The target was a DUF4145 domain-containing protein from Pseudomonadota.

Target sequence: MTAEQRMQIYLSECALHVTVLDEGLAEARVWMPLSADTSIGKEMLRVFDQIAYRFAKLQDSMGEKVLPLILELAQETVPANATFTEKLNRLERIGAIPAADEWKRFRAIRNALAHEYPDDPELRASAINRFLGGAAKLSTLYKFVKAYVAEHFPDVDCKDEQKPGYPTG

Starting nanobody, numbered sequentially like the target: EVQLQASGGGLVQPGGSLRLSCAASGIISSLNIMSWYRQAPGKQREVVATIFSLGVTWYQDSVEGRFTISRDMAKNTVYLQMNSLKPEDTAVYFCNAIEKGGGITHYWGQGTQVTVSS

Computed backbone of the complex, before any changes:
């Protein structure tokens, strides 16, 4: 399987997560921003849990599959023992991501997705608001990366063939 | 070689508008991705907006809804329409272009100063 064929598969996998993530974020938007006075009921928790699951899946697919494969497609030589931070810096240098430091913040948000929110209602609201904002930023980063791949590697088929209930014209 | 010429900076009051332009010259047919970056005093340079040749755009969160990037493909010129300007937007603005190819090369323009002040 060529690198271009692998990338097509990986982007399709990410698109499934992004579709559900974006639907969850749209649903959550009516509650945002949360305040200390916000009562967090079962329906809100269900939506936040789905966003968290898709955020983690999208971050895993991008970090383990899509982003390293861009370096291969761009013919960037990366030592076999290069850290992920080193790979992120190279990705930023070639313009594939806007900022390597933004990815590090996604890792911190994911670590907080254990749903162990502070007892303090104000701190809890702040943590959830940061999580939802980070999830929206990861969705936006995916779209940037997909556009970069489409521009730089035209042999990769980046068509959006997904029909998750929102067909396009 | 590609040369980028940015213009349109200036001094404006909060809530005002400016339009930046960046014209590319030289070997221009291979420039696929164009961006605006900005650098405030004492801060790192950051990407503000990007436009791809297929028209896909990307914006930093702090400017989305207020700034609009556009491109004239025939002229290899990118524009940044900046509305509802805030003091936090004060910076030197740089245009950037990425050339398509096996070795990805960035080209940078000279900066143009934008100052948002009462």

All structures and effects on binding described here were computed rather than measured, and could be mistaken.

The first trial made two edits in the binder's CDR2, F to W at position 52 and L to F at position 54. Together they were predicted to hurt binding greatly. F52 had rested against target residues F144, A147, Y148 and E151, while L54 only grazed E151. The variant could not be placed reliably on the target. Both edits added bulk, so crowding was a plausible cause, although neither could be blamed individually. The starting design remained the running best.

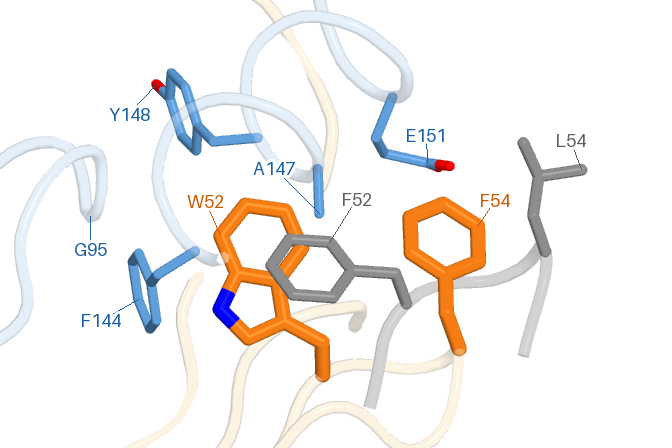
F to W at position 52 and L to F at position 54 near target F144, A147, Y148 and E151, with old side chains in gray, new ones in orange and target residues in blue. Throughout, dashed lines are the polar contacts of just the one model drawn; the text goes by what most predictions agree on, which may be fewer bonds.

Modeling suggested that, upon changing I to W at position 33 in CDR1 and S to R at position 53 in CDR2, the binder lost much of its affinity. I33 had lain against target Y148, E151 and H152, and S53 had made hydrogen bonds to E151, including through the backbone. No dependable pose emerged. Arginine might seem a natural partner for a glutamate, but it cannot reproduce the short reach of serine, and tryptophan needs far more room than isoleucine. Either could have disrupted this patch, and both were discarded.

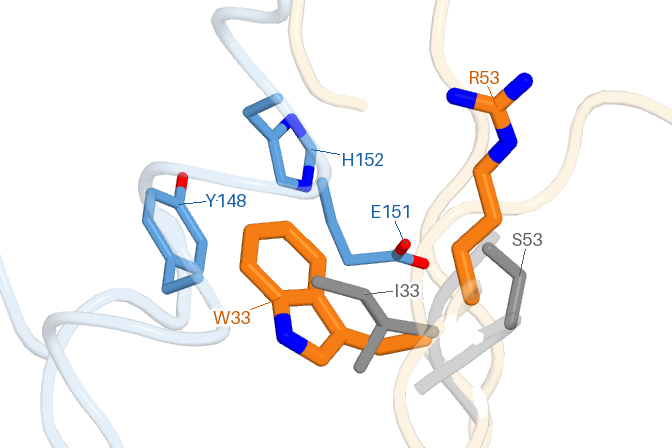
I to W at position 33 and S to R at position 53, overlaid on the earlier pose beside target Y148, E151 and H152.

The next edit, K to T at position 100 in CDR3, counted as a heavy loser for predicted binding and was dropped. K100 had made only glancing contact with target E151, yet the threonine variant had no convincing placement. So small a contact did not explain so large a loss. A long, positive side chain may have mattered near the glutamate, or threonine may have altered the loop's shape.

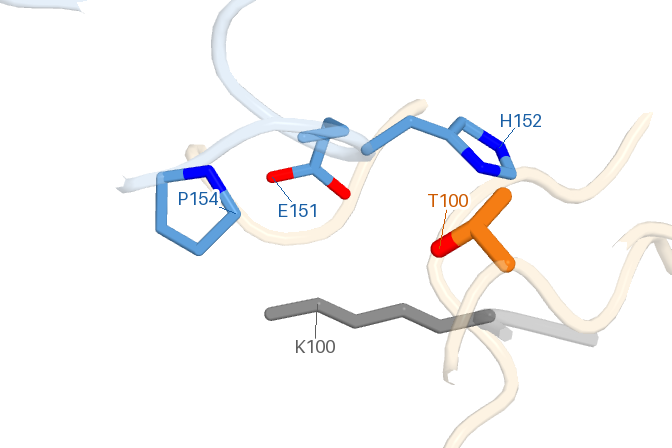
K to T at position 100, overlaid on the earlier pose near target E151, H152 and P154.

Against the running best, L to F at position 54 with I to L at position 104 in CDR3 was predicted to leave a far poorer binder. L54 had been marginal to the interface, whereas I104 had nestled against target I94 and H152. The variant's position on the target was uncertain, and it was set aside. F54 had now appeared in two unfavorable pairs, which cast suspicion on it, but leucine's different branching at 104 could also have spoiled the fit.

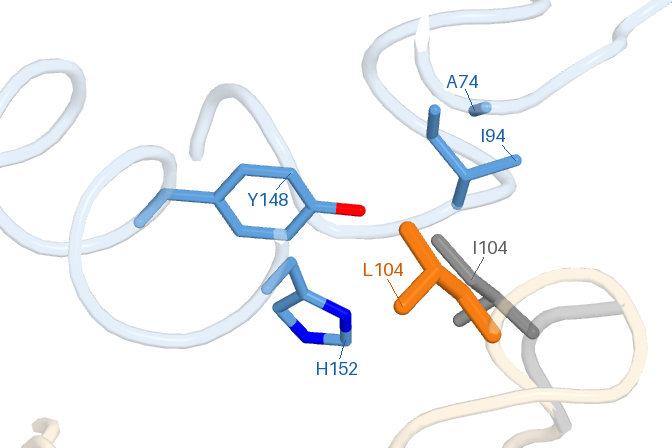
I to L at position 104, overlaid on the earlier pose among target A74, I94, Y148 and H152.

The fifth trial concerned H to I at position 106 in CDR3, which was predicted to hurt binding. H106 had formed a hydrogen bond to the backbone of target R93, and no reliable complex was obtained after the edit. An isoleucine side chain cannot make such a bond, so its removal was a reasonable explanation. Histidine was retained.

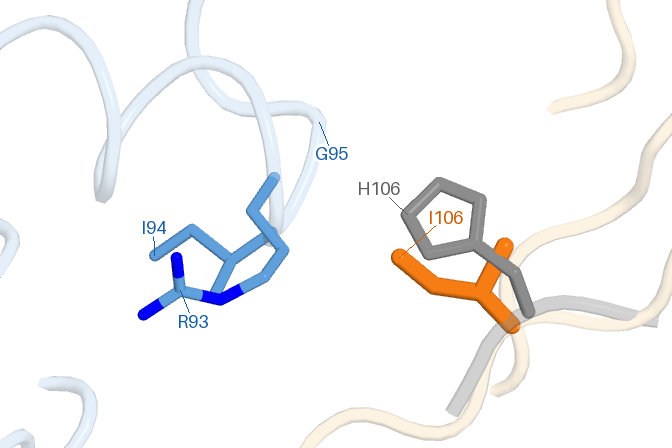
H to I at position 106 beside target R93, I94 and G95.

Upon L to K at position 54 and K to M at position 100, modeling suggested that the binder lost affinity. Both original residues had only brushed target E151, and the variant yielded no trustworthy pose. Methionine preserved much of lysine's length without its charge, so the result was consistent with a preference for positive charge at 100. The new lysine at 54 could equally have contributed, and neither edit was kept.

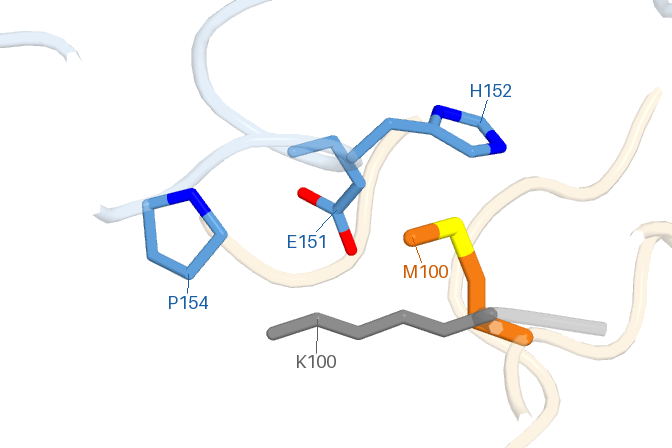
K to M at position 100 near target E151, H152 and P154.

The pairing of I to Y at position 33 with I to M at position 104 could be called a heavy loser in predicted affinity. The two isoleucines had both met target H152, with I33 also touching Y148 and E151, and I104 touching I94. Their replacements left the binding arrangement unresolved. As in the second trial, an aromatic ring at 33 accompanied a large loss, hinting at limited space, though again it was not tested alone. The starting design still stood.

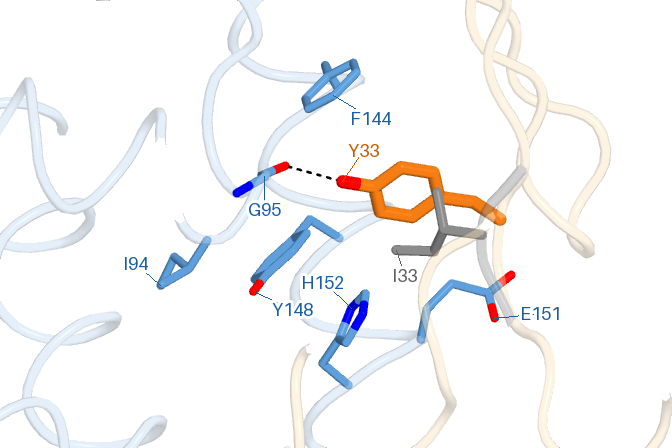
I to Y at position 33 among target I94, G95, F144, Y148, E151 and H152.

Against the running best, F to V at position 52 was predicted to give a much better binder. Valine kept the contacts with target F144 and A147 but gave up those with Y148 and E151. Nearby, binder L54 settled against A147 and E151, and binder V56 reached K143. Farther away, binder V47, D61 and I104 lost their packing against target P98, K137 and H152, respectively. Removing the ring may have let CDR2 sit more comfortably on the target helix, at some cost elsewhere. This variant became the running best.

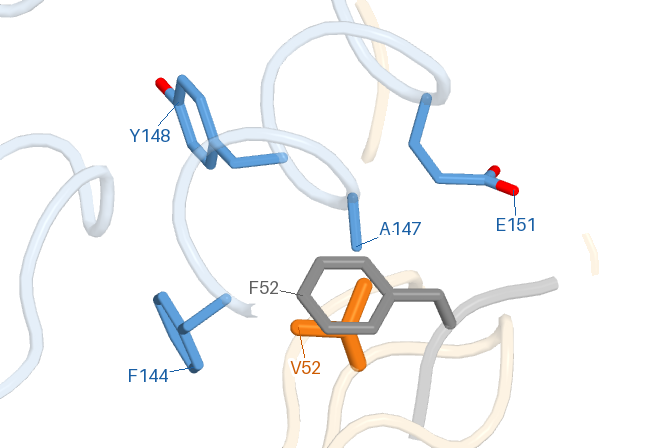
F to V at position 52 facing target F144, A147, Y148 and E151.

The ninth trial turned to K to R at position 100, which was predicted to leave binding essentially unchanged. Lysine had skimmed target E151 and H152, whereas arginine made hydrogen bonds to the backbone of both and lay against H152. Binder N32 also gained a hydrogen bond to E151. These additions brought no clear benefit, perhaps because exposed polar groups must give up water to pair with each other. Arginine was tolerated where threonine had not been, but the running best kept its lysine.

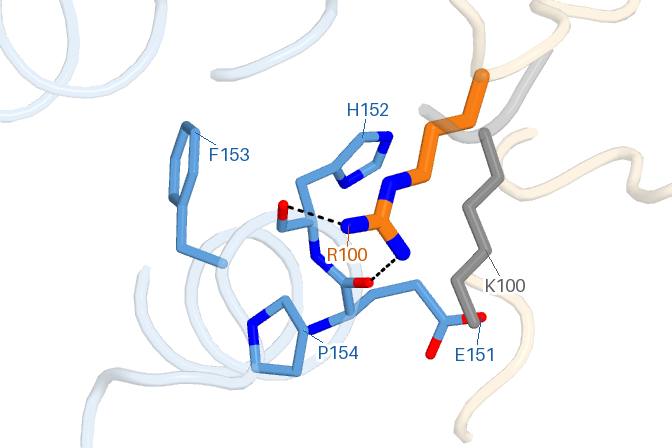
K to R at position 100 beside target E151, H152, F153 and P154.

Modeling suggested that, upon N to D at position 32 in CDR1 and I to Y at position 98 in CDR3, affinity fell sharply. N32 had rested on target E151, and I98 had lightly touched I94 and G95. The variant found no credible pose and was not carried forward. Aspartate would put a negative charge beside a glutamate, while tyrosine might crowd the region around I94. This trial could not separate the two effects.

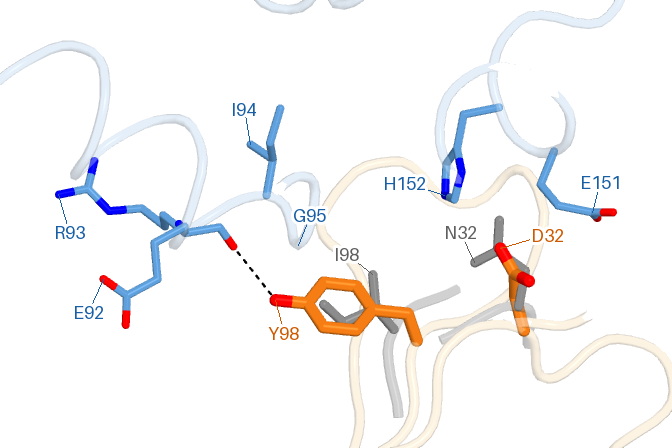
N to D at position 32 and I to Y at position 98, with target R93, I94, G95, E151 and H152.

The combination of K to R at position 100 and I to V at position 104 counted as a winner for predicted binding. R100 leaned on target H152, which lysine had scarcely reached, and V104 preserved the contact with I94. Binder N32 gained a hydrogen bond to E151 and a contact with H152. Since arginine alone had been neutral in the same background, the gain probably came from valine or from the pairing. Valine keeps isoleucine's branching close to the backbone, unlike the leucine and methionine tried earlier, although its contacts showed no obvious advantage. Both edits entered the running best.

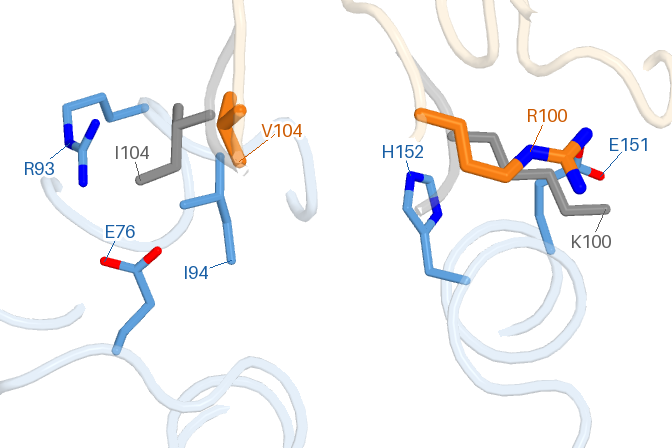
K to R at position 100 and I to V at position 104, with target E76, R93, I94, E151 and H152.

Against the running best, L to G at position 54 was predicted to leave binding about the same. Leucine had touched target A147, and glycine made no persistent contact. The side chain therefore appeared to contribute little in this design, and the running best kept L54.

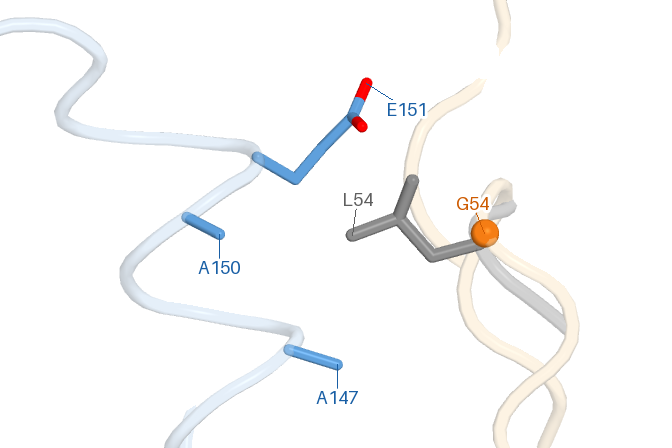
L to G at position 54 near target A147, A150 and E151.

The thirteenth trial examined N to D at position 32 on its own, and it was predicted to hurt binding severely. N32 had made a hydrogen bond to target E151 and rested against E151 and H152. D32 formed a hydrogen bond to H152 but placed its negative charge close to that of E151. As the two side chains are nearly the same size, repulsion was the likeliest cause, and it may also have contributed in the tenth trial. Asparagine stayed.

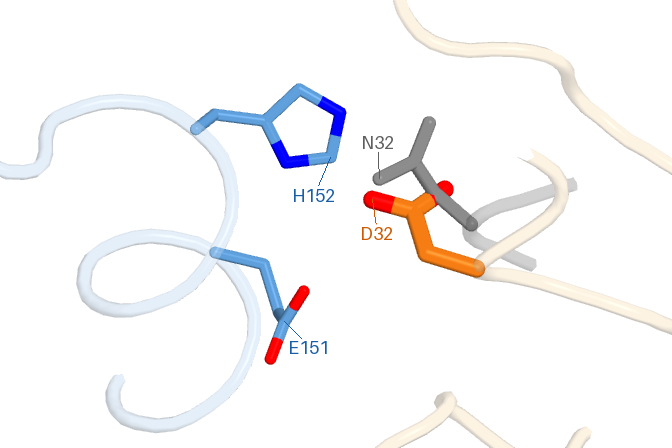
N to D at position 32 beside target E151 and H152.

Modeling suggested that, upon V to L at position 52, the binder gained a great deal of affinity. In the running best, valine had reached only target F144, whereas leucine spanned F144, A147 and Y148. Binder L54 gained a backbone hydrogen bond to E151, and binder V47 and T50 came against target A99 and P98, respectively. N32 lost its contacts with E151 and H152, so these were apparently dispensable. Leucine seemed to fill the hydrophobic site more fully than valine without the rigid bulk of phenylalanine, and this variant became the running best.

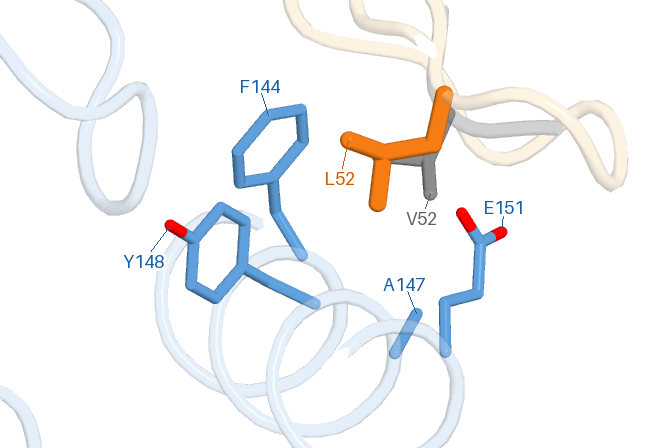
V to L at position 52 facing target F144, A147, Y148 and E151.

Changing I to L at position 28 and S to R at position 30, both in CDR1, could be called neutral for predicted binding. Neither position made lasting contact with the target before or after, which probably explained the tolerance. Binder S53 lost a hydrogen bond to target E151 without evident cost. The edits were not adopted.

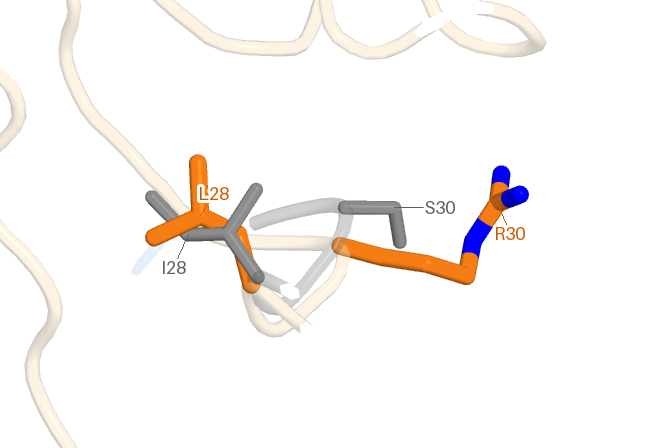
I to L at position 28 and S to R at position 30, with no target residue near enough to be drawn.

The best design overall came from the fourteenth trial and differed from the start by F to L at position 52, K to R at position 100 and I to V at position 104. It was predicted to bind far better than the starting nanobody, with a confidently modeled interface.

Final sequence: EVQLQASGGGLVQPGGSLRLSCAASGIISSLNIMSWYRQAPGKQREVVATILSLGVTWYQDSVEGRFTISRDMAKNTVYLQMNSLKPEDTAVYFCNAIERGGGVTHYWGQGTQVTVSS

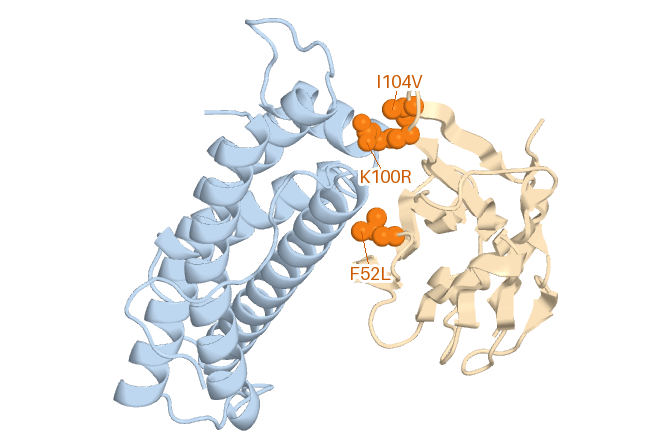
The whole final complex, with the target in pale blue, the binder in pale orange and side chains that differ from the start as orange spheres.

Taken together, the predictions favored a binder that covered target F144, A147 and Y148 with moderately sized aliphatic side chains. Position 52 showed this most clearly, with leucine preferred to valine and valine to phenylalanine. Binder I33, T50, V56 and W58 surrounded it, with W58 also bridging to target P98, A99 and E102. Near target E151 and H152, the favored arrangement had hydrogen bonding from binder S53 and the backbone at 54, a neutral residue at 32, and a long, positive side chain at 100. Binder I98 and a compact valine at 104 covered target I94, while H106 bonded to the backbone of R93. Binder D61 and E64 formed salt bridges with target K137, and D61 also with R105, although these positions were never varied.

The predictions disfavored a negative charge at binder position 32, threonine at 100 and the loss of the hydrogen-bonding side chain at 106. Larger aromatic residues at 33, 52, 54 and 98 also appeared best avoided, though that evidence came only from paired edits.